Antibody Fv design against the putative HAD-hydrolase yfnB from Lachnospiraceae

Target sequence: MCQLYQTSLGEDCTPIHDALRVCSILHERGYKVSIITNGRSTTQHSRLSHSELTPMISDLFISEELGCQKPKKEFFDAVFSKLQISVSKALVIGDSLTSDIIGGIQYGIDTCWFNPNGSDNTMSQAPTYEIKQLSELLSIL

Starting Fv, numbered sequentially along each chain: VH: EVQLVESGGGLVQPGGSLRLSCAASGFSLSDYGMSWVRQAPGKGLEWVSVILSSGRTKYADSVKGRFTISRHNSKNTLYLQMNSLRAEDTAVYYCARLQKGRLVWGQGTTVTVSS VL: DIVMTQSPSFLSASVGDRVTITCRASQGDRHLRVAWYQQKPGKAPKLLIYANDELASGVPSRFSGSGSGTEFTLTISSLQPEDFATYYCQQGHKPFIMTFGQGTKLEIK

Backbone model:
Amino acid sequence: MCQLYQTSLGEDCTPIHDALRVCSILHERGYKVSIITNGRSTTQHSRLSHSELTPMISDLFISEELGCQKPKKEFFDAVFSKLQISVSKALVIGDSLTSDIIGGIQYGIDTCWFNPNGSDNTMSQAPTYEIKQLSELLSIL
Amino acid sequence: EVQLVESGGGLVQPGGSLRLSCAASGFSLSDYGMSWVRQAPGKGLEWVSVILSSGRTKYADSVKGRFTISRHNSKNTLYLQMNSLRAEDTAVYYCARLQKGRLVWGQGTTVTVSS
Amino acid sequence: DIVMTQSPSFLSASVGDRVTITCRASQGDRHLRVAWYQQKPGKAPKLLIYANDELASGVPSRFSGSGSGTEFTLTISSLQPEDFATYYCQQGHKPFIMTFGQGTKLEIK
Repeated sequence: MCQLYQTSLGEDCTPIHDALRVCSILHERGYKVSIITNGRSTTQHSRLSHSELTPMISDLFISEELGCQKPKKEFFDAVFSKLQISVSKALVIGDSLTSDIIGGIQYGIDTCWFNPNGSDNTMSQAPTYEIKQLSELLSIL
Repeated sequence: EVQLVESGGGLVQPGGSLRLSCAASGFSLSDYGMSWVRQAPGKGLEWVSVILSSGRTKYADSVKGRFTISRHNSKNTLYLQMNSLRAEDTAVYYCARLQKGRLVWGQGTTVTVSS
Repeated sequence: DIVMTQSPSFLSASVGDRVTITCRASQGDRHLRVAWYQQKPGKAPKLLIYANDELASGVPSRFSGSGSGTEFTLTISSLQPEDFATYYCQQGHKPFIMTFGQGTKLEIK
């Protein structure tokens, strides 16, 4: 079984709380974890290479390398072409309503809004799930 | 082998209190959502409460303010503290592990609230 | 909250029959996921189907699930004597709040 995830890893600082444990457990459950990002190729490869998450990440999809970006359909077309999985087998997880969540909704992927600060949803459309901590994925997946 | 064993059920008068326990084995309780679901005699299944791996909790409106779900991770045990019990709380109470929208059930413990 | 309504509430059928039980959600979209459980008297519910159509481990292939949106079905293709039980659908679409259908009691004719 293969599942696509998007996560914003945050800035170049300590990992998001519990990220290593959550990813490890998801791997034990048979999930693949991939990163989708609108960042620059060199910056994103550097961030991942310095992250303890590196062994847990199956694929890194960078808008600069793909020539298109979230929330555009072409970005997700490129991702699913590489992963060769059904859209129904994937979950987009992210903190950005305007790129991650709307992009996933428009493409037909289940979405999980990572909302640790409890911000209001300003869109007319709702994500499939909303979580305040990454560990809550362990109840979903 | 995943096992969930409930205990602590019994007969209690209206207004009384009871604490249910659920001993989990074969998995770490903190790696899943854990839930209580009840079934009144001759009736269907009713969700009661959930505690997430984060520790965040949610309750059905019918028990909110009266019941408290909690866990002890090192003992791998889930609890349900039930206060201000009413006759309509009479049911078999199931402990359940939540993953991917599905439940793995214990065998249940019976609570009877009667004068 | 999403209300799950099962039909029929009661079903009488013979061994070998094809049986279909329907569950309707009060609201939902293509992302709504439904599980189905079998419960025999005095026993805890047992998972049959999850994610609308995924067969749980150890469950006979005569059980199948289908549906999307607001309408979901459980089908038993050739009813066996051990299949007489009460069946429940369950949704967990809204995170961490679960609702169950009222149940369908399946009895031998």

None of these binders has been made or assayed; all structures and binding effects are predictions.

Round 1. VL H31N replaces a CDR-L1 histidine that hydrogen-bonds to target Asp110 and rests against Thr128. Applied to the starting design, it is predicted to benefit binding. Asn31 gives up Asp110 and hydrogen-bonds to Thr128 while staying in close contact with it, so a compact amide may suit this polar loop better than a ring. The variant becomes the incumbent, the design to beat.

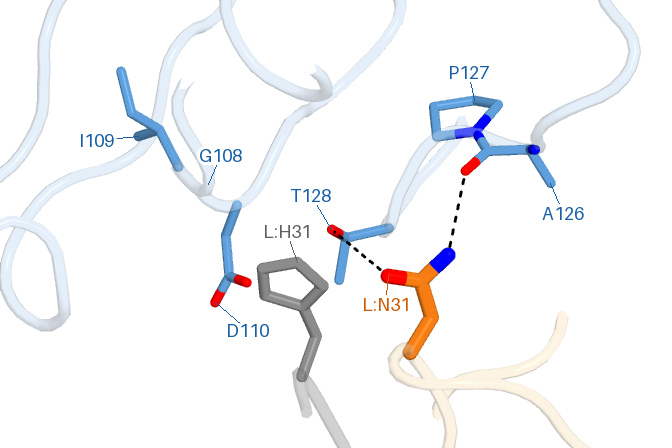
VL H31N near target Asp110 and Thr128, with the old side chain gray, the new one orange and target residues blue. Throughout, dashed lines are the polar contacts of just the one model drawn; the discussion ignores those that don't recur across predictions.

Round 2. VH L103V shortens a CDR-H3 leucine that has no lasting contact with the target. The model suggests that it leaves affinity much higher than before. Val103 makes no steady contact either, but VH Lys100 takes over from VH Gln99 against the target's terminal Leu141, and VL Pro95 settles against target Tyr129. The effect is probably indirect, through the seating of CDR-H3. This mutation is carried forward.

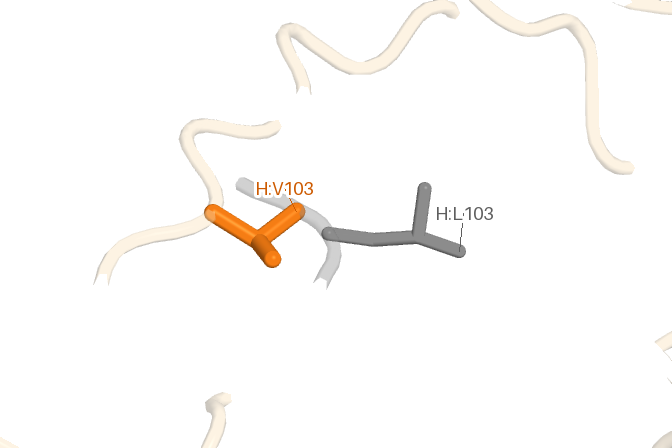
VH L103V, with the old binder laid onto the new pose and no target residue near enough to draw.

Round 3. VH D31E, S53H and S54Q are combined with VL N31F. In the incumbent, VH Asp31 forms a salt bridge with target Arg21 and contacts Ile25 and Arg29. VH Ser53 hydrogen-bonds to target Ser135 and Ser139, VH Ser54 to Glu136, and VL Asn31 to Thr128 and the backbone of Ala126 and Pro127. Predicted binding worsens sharply, and the incumbent stays. The model cannot place the variant reliably. Every replacement is larger and may disrupt close polar contacts, but none can be singled out.

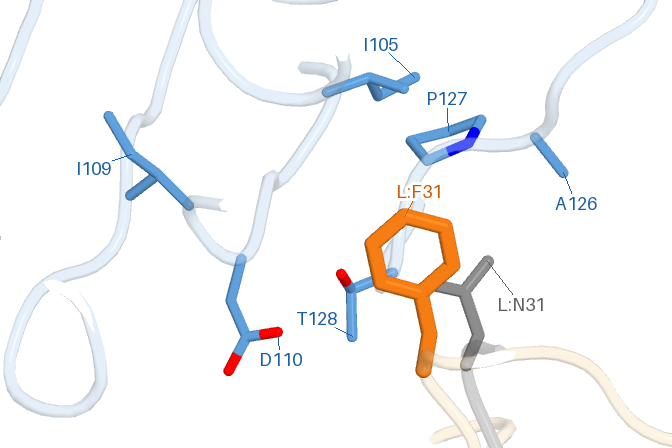
VL N31F beside target Asp110, Ala126, Pro127 and Thr128.

Round 4. VH S54I changes the CDR-H2 serine that lies against target Gln133 and Glu136 and hydrogen-bonds to the latter. The mutation is predicted to be strongly detrimental and is dropped. Ile54 touches Ser135 and Glu136 but has no hydroxyl to offer the carboxylate. VH Gly33 and Leu52 also lose their contacts with this helix, and a new salt bridge from VH Lys100 to target Asp110 does not compensate. The site appears to prefer a small hydrogen-bond donor.

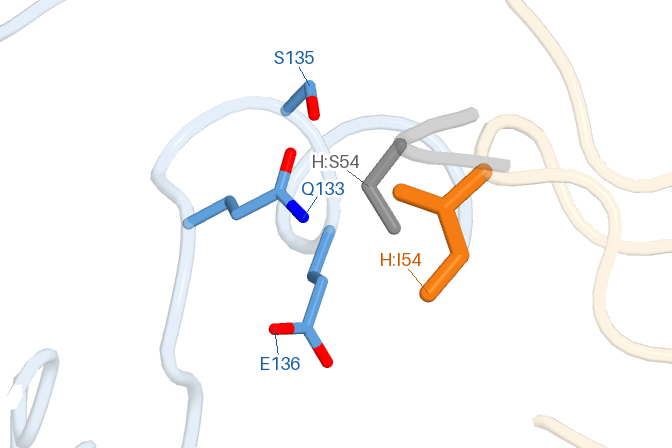
VH S54I with target Gln133, Ser135 and Glu136.

Round 5. VH Y32F, S53V and S54L come with VL P95Y. VH Tyr32 leans on target Arg29, the serines bond to the Ser135–Ser139 helix, and VL Pro95 contacts Tyr129. The model suggests that the set leaves affinity far lower than before, and it is discarded. No trustworthy pose emerges. Losing the CDR-H2 hydroxyls is a plausible cause, consistent with round 4, though the other mutations may contribute.

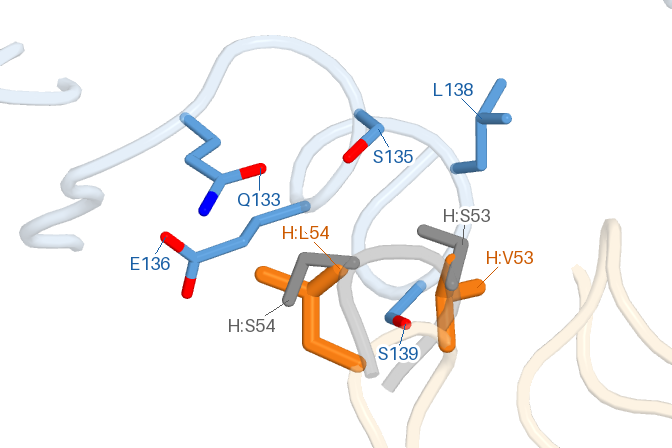
VH S53V and S54L with target Gln133, Ser135, Glu136 and Ser139.

Round 6. VH G33L and S53A are joined by VL R30Y and R33G. VH Gly33 bonds through its backbone to target Ser139, which VH Ser53 also holds. VL Arg30 bonds to the backbone of target Ile105, and VL Arg33 pairs with Asp110. Computed binding falls steeply, so the incumbent remains. Leu33 touches Ser139 without the hydrogen bond, while Ala53 keeps only its backbone bond to Ser139 and meets Leu138. Both VL positions disengage, and VH Ser54 loses its bond to Glu136. The combined loss of polar contacts probably explains the drop.

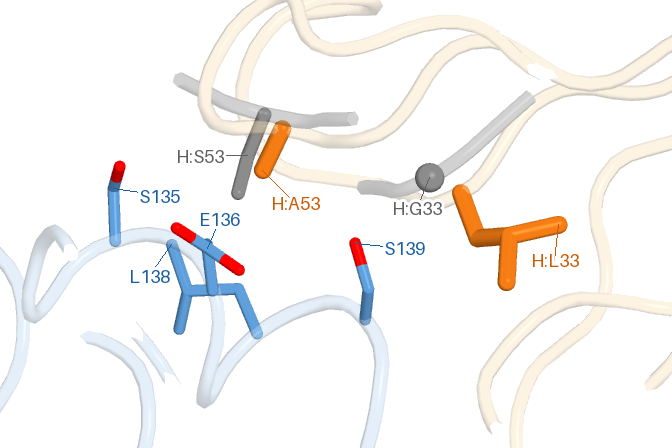
VH S53A and G33L with target Ser135, Glu136, Leu138 and Ser139.

Round 7. VH S53K, Q99L and K100L are tried with VL F96L. Besides the helix-binding Ser53, they replace VH Gln99, which grazes target Arg29 and Leu141, VH Lys100, which lies against Leu141, and VL Phe96, which covers Ser139 and Ile140. Together they are predicted to be very harmful to binding and are not kept. The pose is too uncertain to read contacts from. Lysine may crowd the helix, or the CDR3 mutations may loosen the hold on the target's C-terminus.

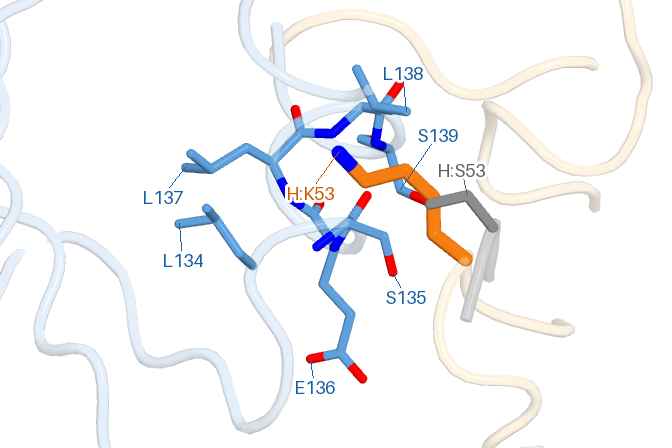
VH S53K laid onto the earlier design's pose, beside target Leu134 through Ser139.

Round 8. VH G101D adds a charged side chain to a CDR-H3 position with no steady target contact. The model suggests that affinity ends up much lower, and the incumbent is unchanged. Asp101 does not engage the target either, so the contacts leave this result unexplained.

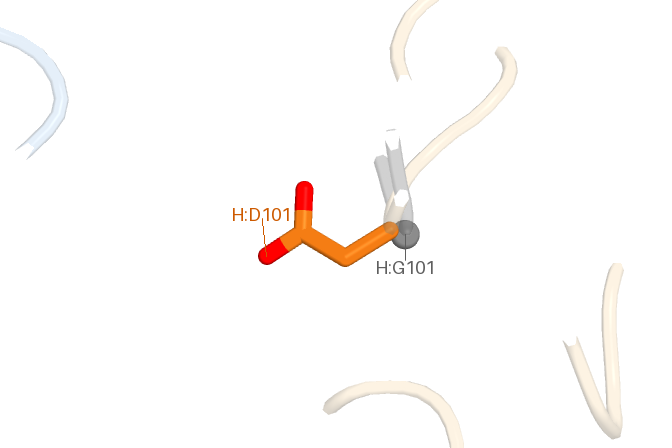
VH G101D, with no target residue near enough to draw.

Round 9. VH S28T and G101D are combined with VL K94G and P95T. Of the old residues, only VL Pro95 holds a steady contact, with target Tyr129. Predicted binding improves, and all four mutations enter the incumbent. VH Thr28 and Asp101 stay clear of the target, while VL Gly94 brushes Tyr129 and Ile140 and VL Thr95 brushes Thr128. VL His93 now lies against Ile140 and bonds to its backbone, and VH Leu52 reaches Ser139, although VL Arg30 releases Ile105. A more flexible CDR-L3 may let His93 approach, but no single mutation can be credited. The cost of G101D evidently depends on its context.

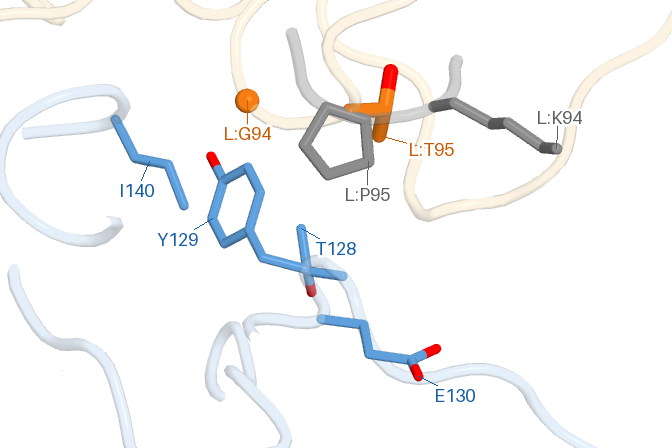
VL P95T and K94G with target Thr128, Tyr129 and Ile140.

Round 10. VH G33N replaces the CDR-H1 glycine whose backbone bonds to target Ser139. Applied to the incumbent, it is predicted to be highly detrimental and is dropped. Asn33 keeps that bond and presses against Ser139, but its neighbors rearrange. VH Asp31 and Tyr32 pick up Leu138, and Tyr32 bonds to Arg29, while Asp31 leaves Ile25 and Arg29 and VH Leu52 leaves Glu136. There is probably too little room here for a side chain.

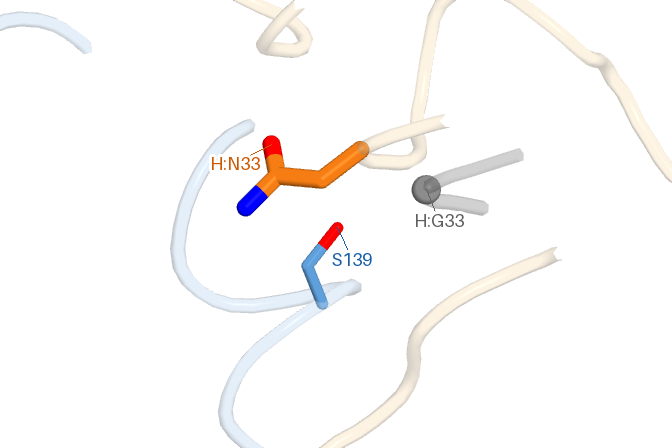
VH G33N beside target Ser139.

Round 11. VH G33E, L52S and S53T come with VL R33N. VH Gly33 and Ser53 bond to the target's last helix, VH Leu52 lies across its Glu136 and Ser139, and VL Arg33 pairs with Asp110. The model suggests that they leave affinity far below the incumbent's, and none is kept. The pose shifts. Thr53 preserves the serine's hydrogen bonds, but Glu33 loses the backbone bond, Ser52 only skims Ser139 and Asn33 gives up the salt bridge. VH Ser54 also comes away from Gln133 and Glu136. Bulk at VH 33 is again a suspect, though not isolated here.

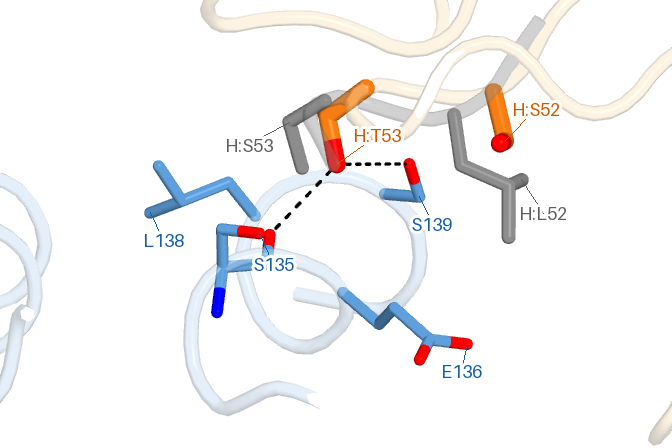
VH S53T and L52S with target Ser135, Glu136, Leu138 and Ser139.

Round 12. VH Y32F removes the hydroxyl from the ring that rests on target Arg29. Predicted binding holds, and the incumbent keeps its tyrosine. Phe32 makes the same contact, which suggests that the hydroxyl contributes little.

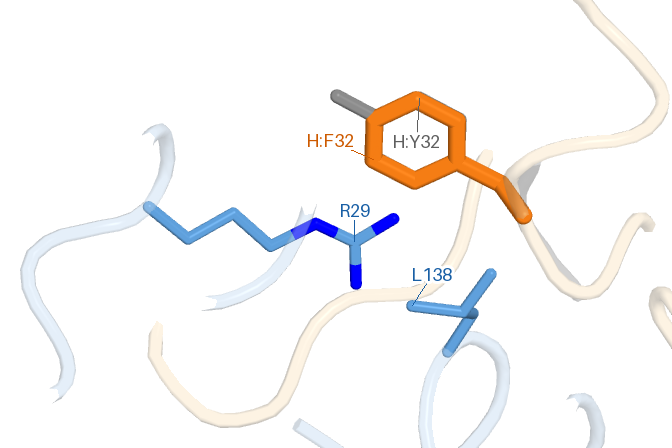
VH Y32F with target Arg29 and Leu138.

Round 13. VL G94N replaces the CDR-L3 glycine that lightly touches target Tyr129 and Ile140. It is predicted to be about neutral for binding and is not adopted. Asn94 bonds to the backbone of Thr128 and sits against Tyr129. These gains may be offset by the cost of desolvating the amide or restricting the loop.

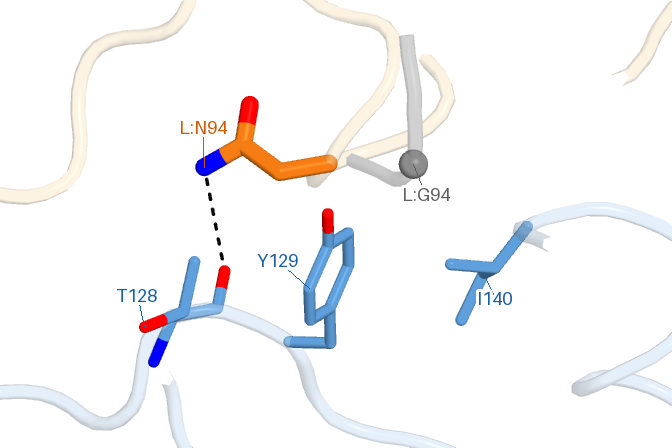
VL G94N with target Thr128, Tyr129 and Ile140.

Round 14. VH D31M, Y32Q and R56L are combined with VL G94L. VH Asp31 pairs with target Arg21, VH Tyr32 rests on Arg29, VH Arg56 pairs with Glu136 while lying close to the like-charged Lys132, and VL Gly94 grazes Tyr129 and Ile140. The model suggests that affinity drops far, so the incumbent stands. Met31 retains Ile25 and Arg29, Gln32 makes only glancing contacts, Leu56 disengages and Leu94 meets Thr128. Both salt bridges vanish, along with the VH Ser54 bond to Glu136. These losses probably outweigh new VH Gln99 bonds to the backbone of Leu138 and Leu141.

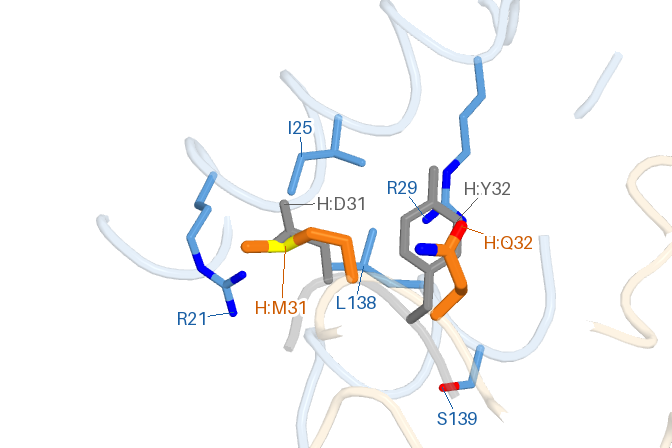
VH D31M and Y32Q with target Arg21, Ile25, Arg29, Leu138 and Ser139.

The best design is the round 9 incumbent, carrying VH S28T, G101D and L103V and VL H31N, K94G and P95T. It has a confidently modelled interface and is predicted to bind far better than the starting Fv.

Final sequence: VH: EVQLVESGGGLVQPGGSLRLSCAASGFTLSDYGMSWVRQAPGKGLEWVSVILSSGRTKYADSVKGRFTISRHNSKNTLYLQMNSLRAEDTAVYYCARLQKDRVVWGQGTTVTVSS VL: DIVMTQSPSFLSASVGDRVTITCRASQGDRNLRVAWYQQKPGKAPKLLIYANDELASGVPSRFSGSGSGTEFTLTISSLQPEDFATYYCQQGHGTFIMTFGQGTKLEIK

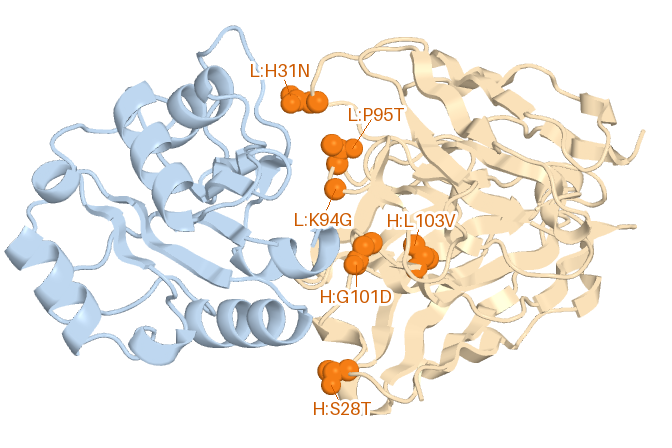
The final complex, with the target pale blue, the binder pale orange and side chains that differ from the start as orange spheres.

The predictions favor a close, largely polar fit against the target's C-terminal helix. That means glycine at VH 33 and small hydroxyl side chains at VH 53 and 54, facing Ser135, Glu136 and Ser139. VH Leu52 and Lys100 and VL His93 and Phe96 cover the stretch from Glu136 to Leu141. Nearby, the model prefers asparagine to histidine at VL 31 against Thr128, and accepts either tyrosine or phenylalanine at VH 32 against Arg29.

Complementary charges surround this core: VH Asp31 with target Arg21, VH Arg56 with Glu136, VL Arg33 with Asp110 and VL Glu54 with Lys89. They look worth keeping, although none was changed alone. The predictions argue against adding a side chain at VH 33, putting hydrophobic bulk at VH 54 or replacing several polar contacts at once. CDR-H3 positions away from the target also deserve attention, since valine is favored over leucine at VH 103, while aspartate at VH 101 is tolerated only alongside other mutations.